# A nanobody against a DUF3244 domain-containing protein

Target, a DUF3244 domain-containing protein from Bacteroidales (possibly a single domain of it): MSILSAITIQKKEESNPITLEGDLQAGSIRKGGNDVTAEVQGNVIVVQFHKDVGNLLVLLNNSMCDTVFQMTVNTSEQTQVYIPLSGLPSGMYTITFSNNFGTLNGNFEI

Starting nanobody (VHH): QVQLQESGGGLVQAGGSLRLSCAASGTIDSNFYMGWYRQAPGKERELVAGISYGGSTYYADSVKSRFTISRDNAKNTVYLQMNSLKPEDTAVYYCAAFRQTGNPEEYWGQGTQVTVSS

Computed backbone of the complex, before any changes:
């Protein structure tokens, strides 16, 4: 593998974490100890659930507050979900996770 | 494993209507997000409308109130009703399916041409 190929491979493997703020349960840990993490990997958001936080509503909104994507996930059954970003315009977006206790959200750019 | 086949495209005069269908051959379950995308010559492919298995929908601003996405889970089919068509709706329309839980999977149809004449 050439030096140029190695550089290209390294660039393709990078991911971009989304900083999430808010609470999904009483006494929850904010930022850095969150029970949910999300990151942009290419044309997808990879969301990981590190703890059972119940049924979550997952929303993706554009800067005009339109809901671009919505799903419900049972975090007792799923540890990871993928959100497609294909075909979305460049710009600022907000991802939101909510349950009966509260919300967790973060902003990212495409 | 999953194959998507679009149908219903064609030539229509401005103001007319078309109904696109996307039949899935294979298992499409509650873990799949389904969408209609379009690509006009020289432009990037854009999401036109999307639908979750539970029926939540999204529409691009350019098609709101004119297009309706729907899903028949028993037939493994997704529809796009296109009303009040405009020449700027001319594009190849693609159906896509994205598995969102478990192992990620992404499937695309071959596309169907929609041409709207003035």
């Amino acid at each position: 593998m050439s030096i140029l190929s190695a550089i290209t491979i390294q660039k393709k493997e990078e991911s971009n974490p989304i900083t999430l703020e808010g609470d999904l349960q009483a006494g929850s840990i904010r930022k850095g100890g969150n029970d949910v993490t999300a990151e942009v990997q290419g044309n997808v958001i990879v969301v990981q659930f590190h703890k059972d936080v119940g049924n979550l509503l997952v929303l993706l909104n554009n800067s005009m507050c339109d809901t671009v994507f919505q799903m419900t996930v049972n975090t007792s059954e799923q540890t990871q979900v993928y959100i497609p970003l294909s075909g979305l315009p460049s710009g600022m977006y907000t991802i939101t996770f909510s349950n009966n206790f509260g919300t967790l959200n973060g902003n990212f750019e495409i | 494993q999953v194959q998507l086949q679009e149908s219903g495209g064609g030539l229509v005069q401005a103001g007319g209507s078309l109904r696109l269908s996307c039949a899935a051959s294979g298992t499409i379950d509650s873990n799949f997000y389904m969408g209609w995308y379009r690509q006009a010559p020289g432009k990037e492919r854009e999401l036109v409308a999307g639908i979750s298995y539970g029926g939540s929908t999204y529409y691009a601003d350019s098609v709101k109130s004119r297009f309706t996405i729907s899903r028949d889970n028993a037939k493994n089919t997704v529809y796009l009703q296109m009303n009040s068509l405009k020449p700027e709706d001319t594009a190849v329309y693609y159906c896509a399916a994205f598995r969102q839980t478990g192992n990620p999977e992404e499937y695309w149809g071959q596309g169907t041409q929609v041409t709207v004449s003035s």

The site spans target strands carrying V68 to M71 and Q80 to P84, along with neighboring loops. The binder's CDR3 lies along target Y82, its CDR1 and CDR2 meet target V68 to Q70, and its framework reaches target D66 and G87. Numbering is sequential along each chain and follows no antibody scheme.

Nothing here has been measured: all structures and effects on binding are a model's predictions. Each candidate is made from the template, meaning the best design so far, and compared with it. Changes are always in the binder.

## CDR2 and CDR3 across the target strands

Would Y58→P disrupt binding to the target?

Prediction: No, binding looks undisturbed. In CDR2, Y58 rests against target V68, whereas proline meets target F69, and binder F98 gains a contact with target S86. One nonpolar contact seems to stand in for another. The starting design remains the template.

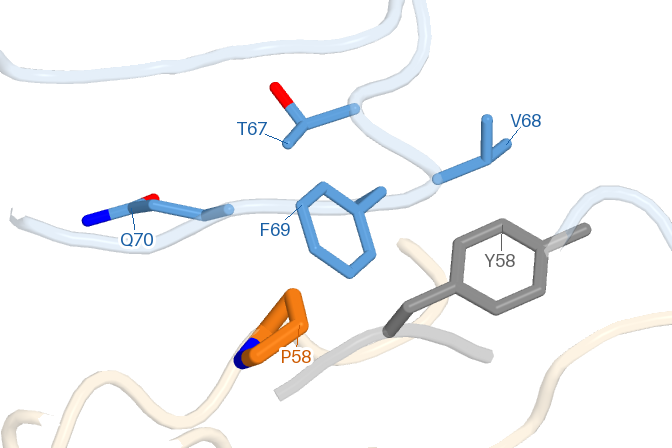
Y58→P, with the old side chain in gray, the new one in orange, and target T67, V68, F69 and Q70 in blue. In every panel, a dashed line is a polar contact in that particular model; only those that persist from model to model count as bonds in the text.

Does the T101→N/P104→V candidate bind the target more tightly than the template?

Prediction: No, binding is far weaker. In the template's CDR3, T101 lies against target Q78 and P104 against target Y82. The model cannot place the candidate reliably, so its new contacts are unknown. Losing proline's rigidity may unsettle the loop, but neither change is tested alone.

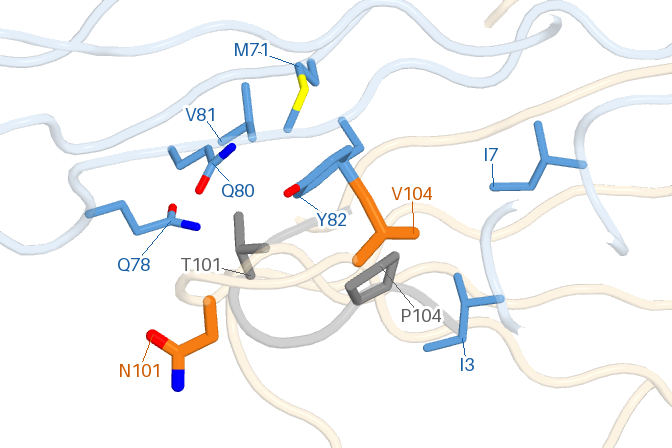
T101→N/P104→V, shown with target residues including Q78, Q80 and Y82.

Is S56→N/G102→R better, worse or the same as the template for binding?

Prediction: Much worse. Binder S56 hydrogen-bonds to target Q70, while G102 in CDR3 only grazes target Q78, Q80 and Y82. Again, no dependable bound arrangement emerges. Arginine may be hard to fit where the loop had a small, flexible glycine, though the asparagine could also contribute.

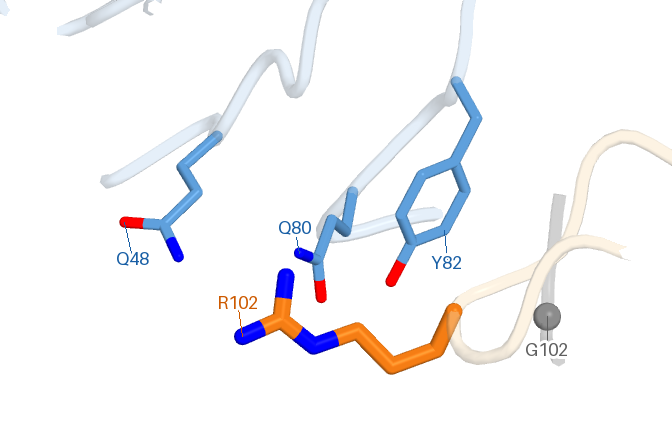
G102→R, laid onto the template's pose, with target Q48, Q80 and Y82.

Is binding to the target lower or higher after F98→H?

Prediction: Lower. Both rings sit against target P84 from this CDR3 position, so the contacts alone do not explain the loss. Histidine is smaller and more polar, which plausibly makes it a poorer partner for proline's hydrocarbon ring.

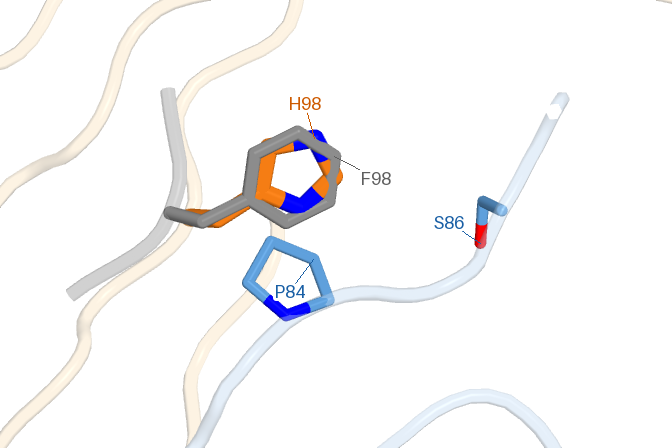
F98→H, with target P84 and S86.

Would T57→A/Q100→I make the binder better?

Prediction: Probably, yes. In CDR3, Q100 contacts target F69 and M71 and hydrogen-bonds to the backbone of target Y82 through both its backbone and its side chain. Isoleucine gives up the side-chain bond, keeps the rest and adds packing against target Y82, a reasonable fit for this hydrophobic patch. In CDR2, T57 has no lasting target contact, and alanine only brushes target T67. The credit cannot be divided, and both changes enter the template.

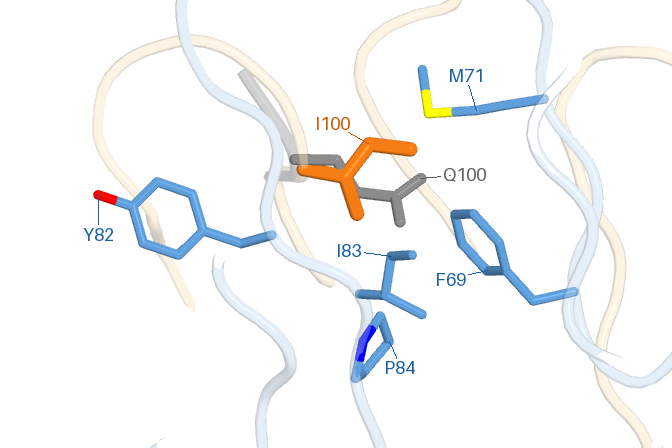
Q100→I, with target F69, M71, Y82, I83 and P84.

Would S56→N/F98→P disrupt binding?

Prediction: Yes, severely. Asparagine preserves serine's hydrogen bond and packing with target Q70. Binder residue 98, however, leaves target P84 for I3 and L4 near the target's N-terminus, and binder E106 and W108 also meet target I3. This suggests a rearranged interface around the proline, although its effect is not isolated.

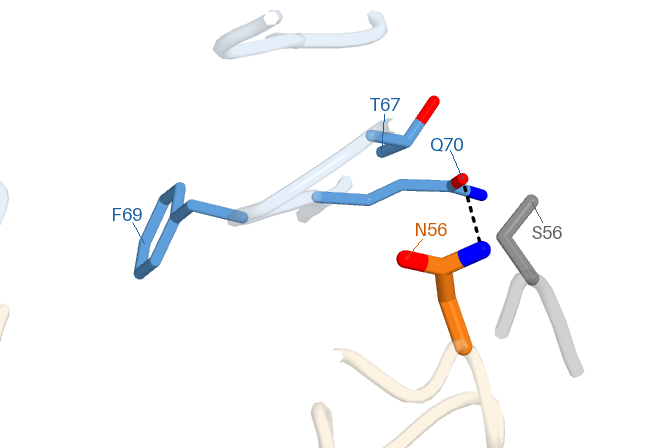
S56→N, with target T67, F69 and Q70.

## CDR3 beside target Y82 and P84

Does the I100→G candidate bind more tightly than the template?

Prediction: No, binding is essentially unchanged. Glycine loses isoleucine's packing against target F69, M71 and Y82 but retains the backbone hydrogen bond to Y82. A few contacts elsewhere disappear, while binder F98 reaches target Y82 and binder G102 gains a backbone hydrogen bond to target Q78. These may compensate, and backbone pairing may matter more here than side-chain bulk. The template keeps I100.

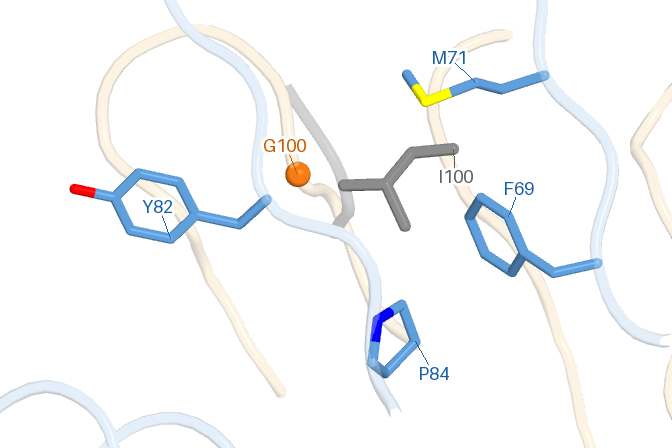
I100→G, with target F69, M71, Y82 and P84.

For binding the target, is G102→H/P104→T better, worse or the same?

Prediction: Far worse. Histidine skims target Q78, Q80 and Y82 as glycine does, and threonine takes over proline's contact with target Y82. The losses lie elsewhere: binder Y33 loses a hydrogen bond to the backbone of target V68, and binder S56 and I100 lose packing with target Q70 and F69, respectively. The pair may shift how the binder sits.

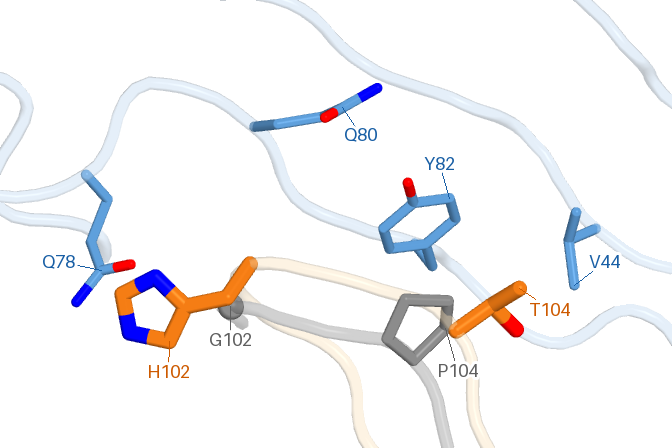
G102→H/P104→T, with target V44, Q78, Q80 and Y82.

Is binding lower or higher after P104→I?

Prediction: Lower. Isoleucine reaches target V44 as well as Y82, and binder Y37 and G102 gain contacts. However, binder Y33 loses its hydrogen bond to target V68 and its contact with target P84, while binder S56 loosens from target Q70. The added contacts apparently do not repay these losses.

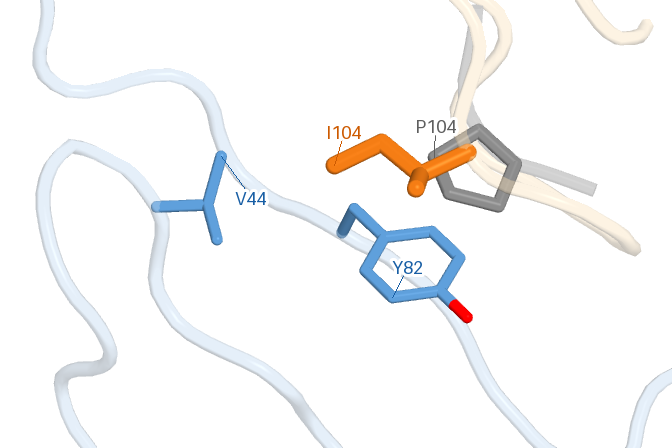
P104→I, with target V44 and Y82.

Would F98→M improve the binder?

Prediction: Probably not; it looks much worse. Methionine contacts target I3 and L4 instead of P84. Binder Y37 trades target S86 for I3, binder E106 engages target S2, and binder Y33 loses target P84. A flexible side chain may hold this part of the site less well than a ring does.

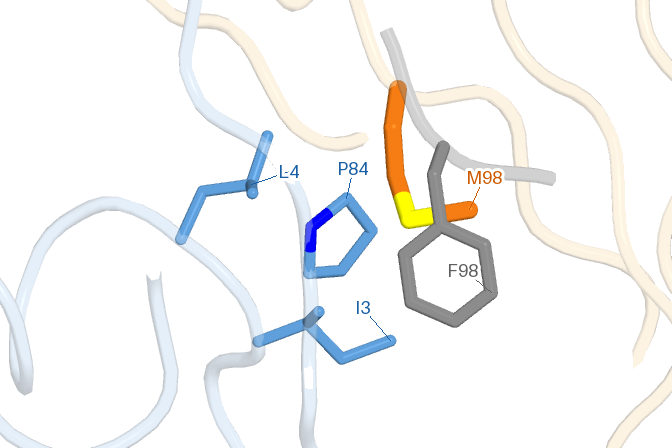
F98→M, with target I3, L4 and P84.

Would P104→F disrupt binding to the target?

Prediction: No, it enhances binding. Phenylalanine spans target V44 and Y82, where proline meets only Y82. Binder Y37 gains target G87, and binder I100 gains target P84. Binder Y33 and S56 lose the same contacts as with P104→I, which also reaches target V44, so reach alone cannot explain the gain. A broad aromatic face probably suits target Y82 better than a branched chain. F104 joins the template.

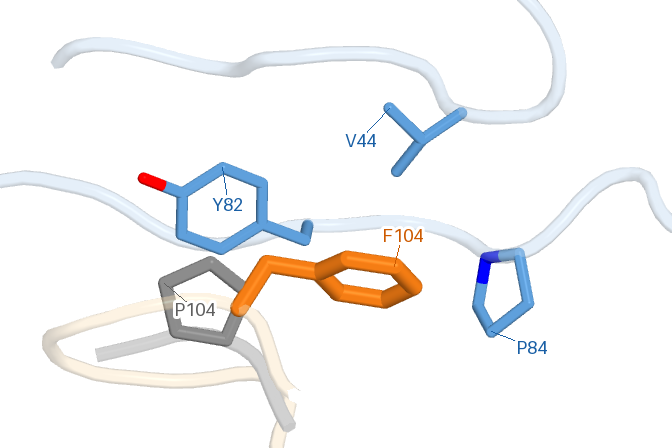
P104→F, with target V44, Y82 and P84.

Does the F104→Y candidate bind more tightly than the template?

Prediction: No, binding is about the same. Tyrosine covers target V44 and Y82 just as phenylalanine does. The shared ring seems to do the work, with no evident benefit from the hydroxyl, and F104 stays.

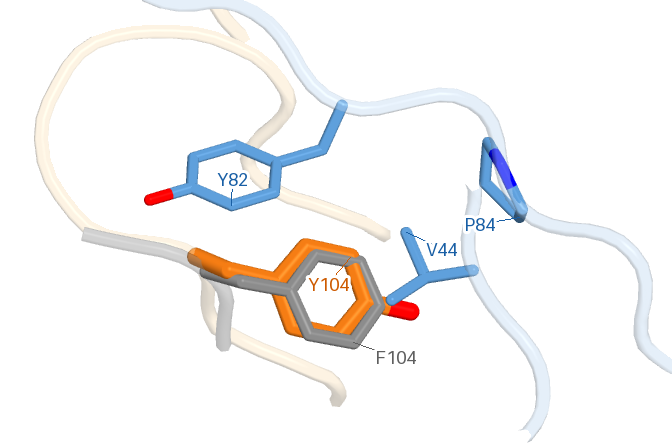
F104→Y, with target V44, Y82 and P84.

## The CDR2 and CDR3 sides of the interface

Is S56→T better, worse or the same as the template for binding?

Prediction: Worse. Serine now makes only glancing contact with target Q70, and threonine's extra methyl group comes with closer packing there. Binder Y58 gains target F69, but framework L47 loses its packing against target G87. The branched side chain may improve the local fit at the framework's expense.

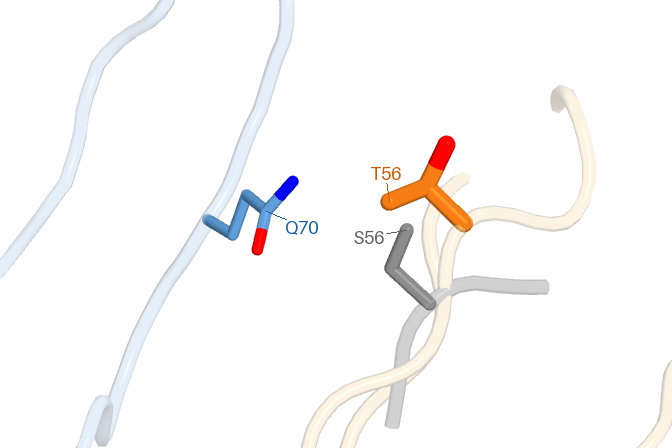
S56→T, with target Q70.

Is binding lower or higher after F98→I?

Prediction: Neither; it is essentially the same. Isoleucine maintains the contact with target P84, although binder I100 loses its own contact there. Aromaticity thus seems dispensable, provided the replacement is less polar than histidine and less flexible than methionine. The template retains F98.

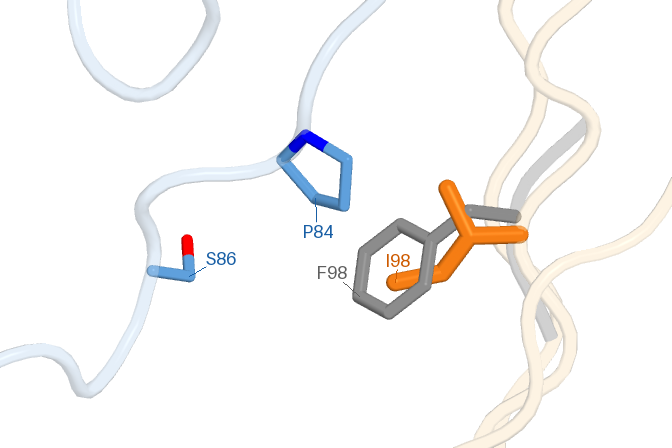
F98→I, with target P84 and S86.

Would N103→F make the binder better?

Prediction: Probably not; it looks unchanged. Either CDR3 side chain only brushes target Y82, so the ring appears to find little surface to cover. A new backbone hydrogen bond between binder G102 and target Q80 brings no clear benefit, and N103 stays.

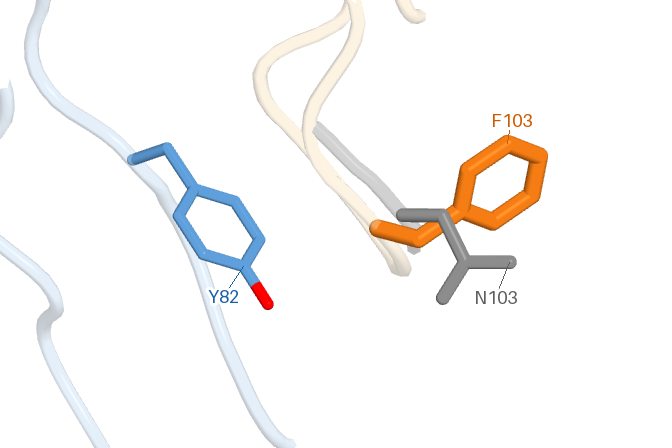
N103→F, with target Y82.

Would Y58→P disrupt binding when made in the present template?

Prediction: No, it strengthens binding. Tyrosine contacts target T67 and V68, whereas proline lies along the whole stretch from T67 to Q70. Binder S52 gains target M71, and binder L47 moves its packing from target G87 to V68 and L88, though binder I100 loses target P84. The compact ring may let CDR2 settle closer. Since the same change is neutral in the starting design, its benefit appears to depend on changes adopted since. P58 is carried forward.

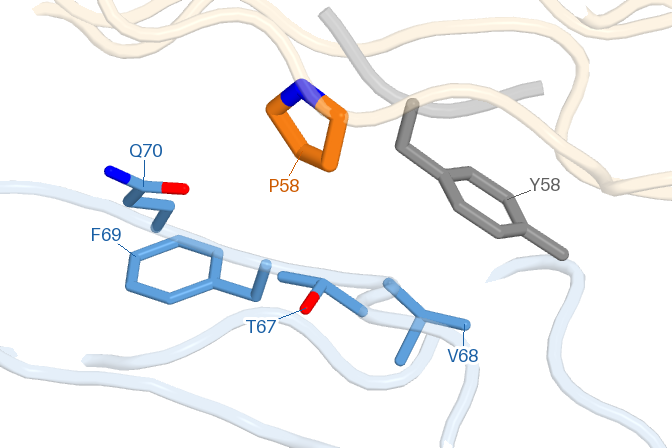
Y58→P, with target T67, V68, F69 and Q70.

Does the F98→M/F104→P candidate bind more tightly than the template?

Prediction: No, binding is much weaker. Methionine keeps target P84 but loses S86, and proline keeps target Y82 but loses V44 and P84. Removing both rings thins the CDR3 packing. Each replacement is also the poorer residue in an earlier single comparison, so both probably contribute.

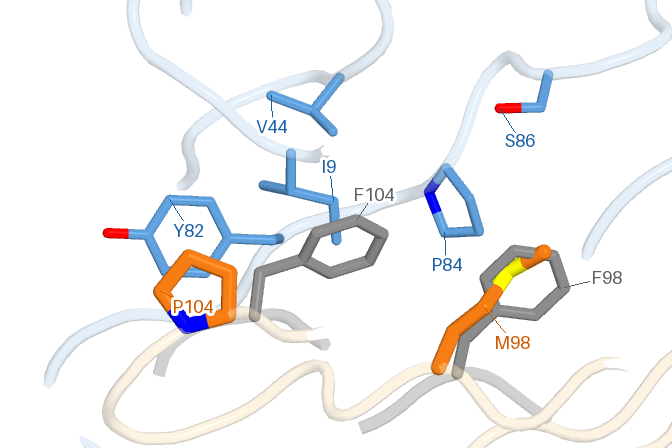
F98→M/F104→P, shown with target residues including V44, Y82, P84 and S86.

## The whole interface

The best design carries T57→A/Y58→P/Q100→I/P104→F and is predicted to bind far better than the starting nanobody.

Its sequence: QVQLQESGGGLVQAGGSLRLSCAASGTIDSNFYMGWYRQAPGKERELVAGISYGGSAPYADSVKSRFTISRDNAKNTVYLQMNSLKPEDTAVYYCAAFRITGNFEEYWGQGTQVTVSS

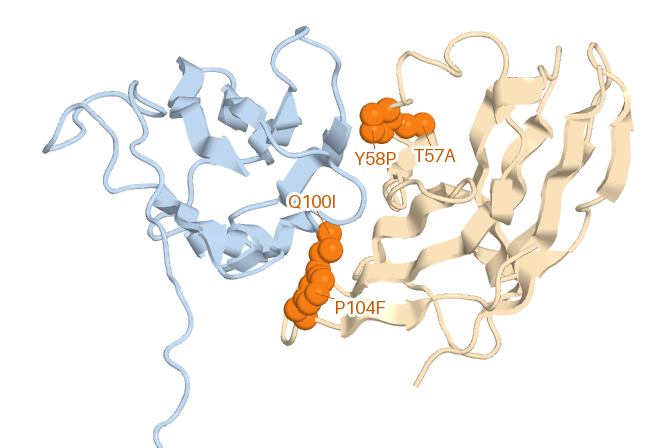
The final complex, with the target in pale blue, the binder in pale orange and the side chains that differ from the start as orange spheres.

The predictions favor a CDR3 that pairs its backbone with target Y82 and covers the nonpolar surface nearby. Binder position 104 does best with an aromatic ring, F or Y, against target V44 and Y82. Position 98 suits a firm hydrophobic side chain, F or I, against target P84. Position 100 supplies the backbone bond; isoleucine, adopted together with A57, also contacts target M71, V81 and Y82, although glycine does about as well where tried.

In CDR2, the predictions favor a small serine at 56 beside target Q70 and, with the other changes present, proline at 58 along target T67 to Q70. Unvaried binder residues complete the modelled interface: Y33 on target F69, Y37 and L47 at the target's S86 to L88 loop, and K64 in a salt bridge with target D66.

The predictions disfavor H or M at binder position 98, I or a return to P at 104, and T at 56. Proline at 98 and bulky replacements for G102 also warrant caution, though they appear only in paired changes.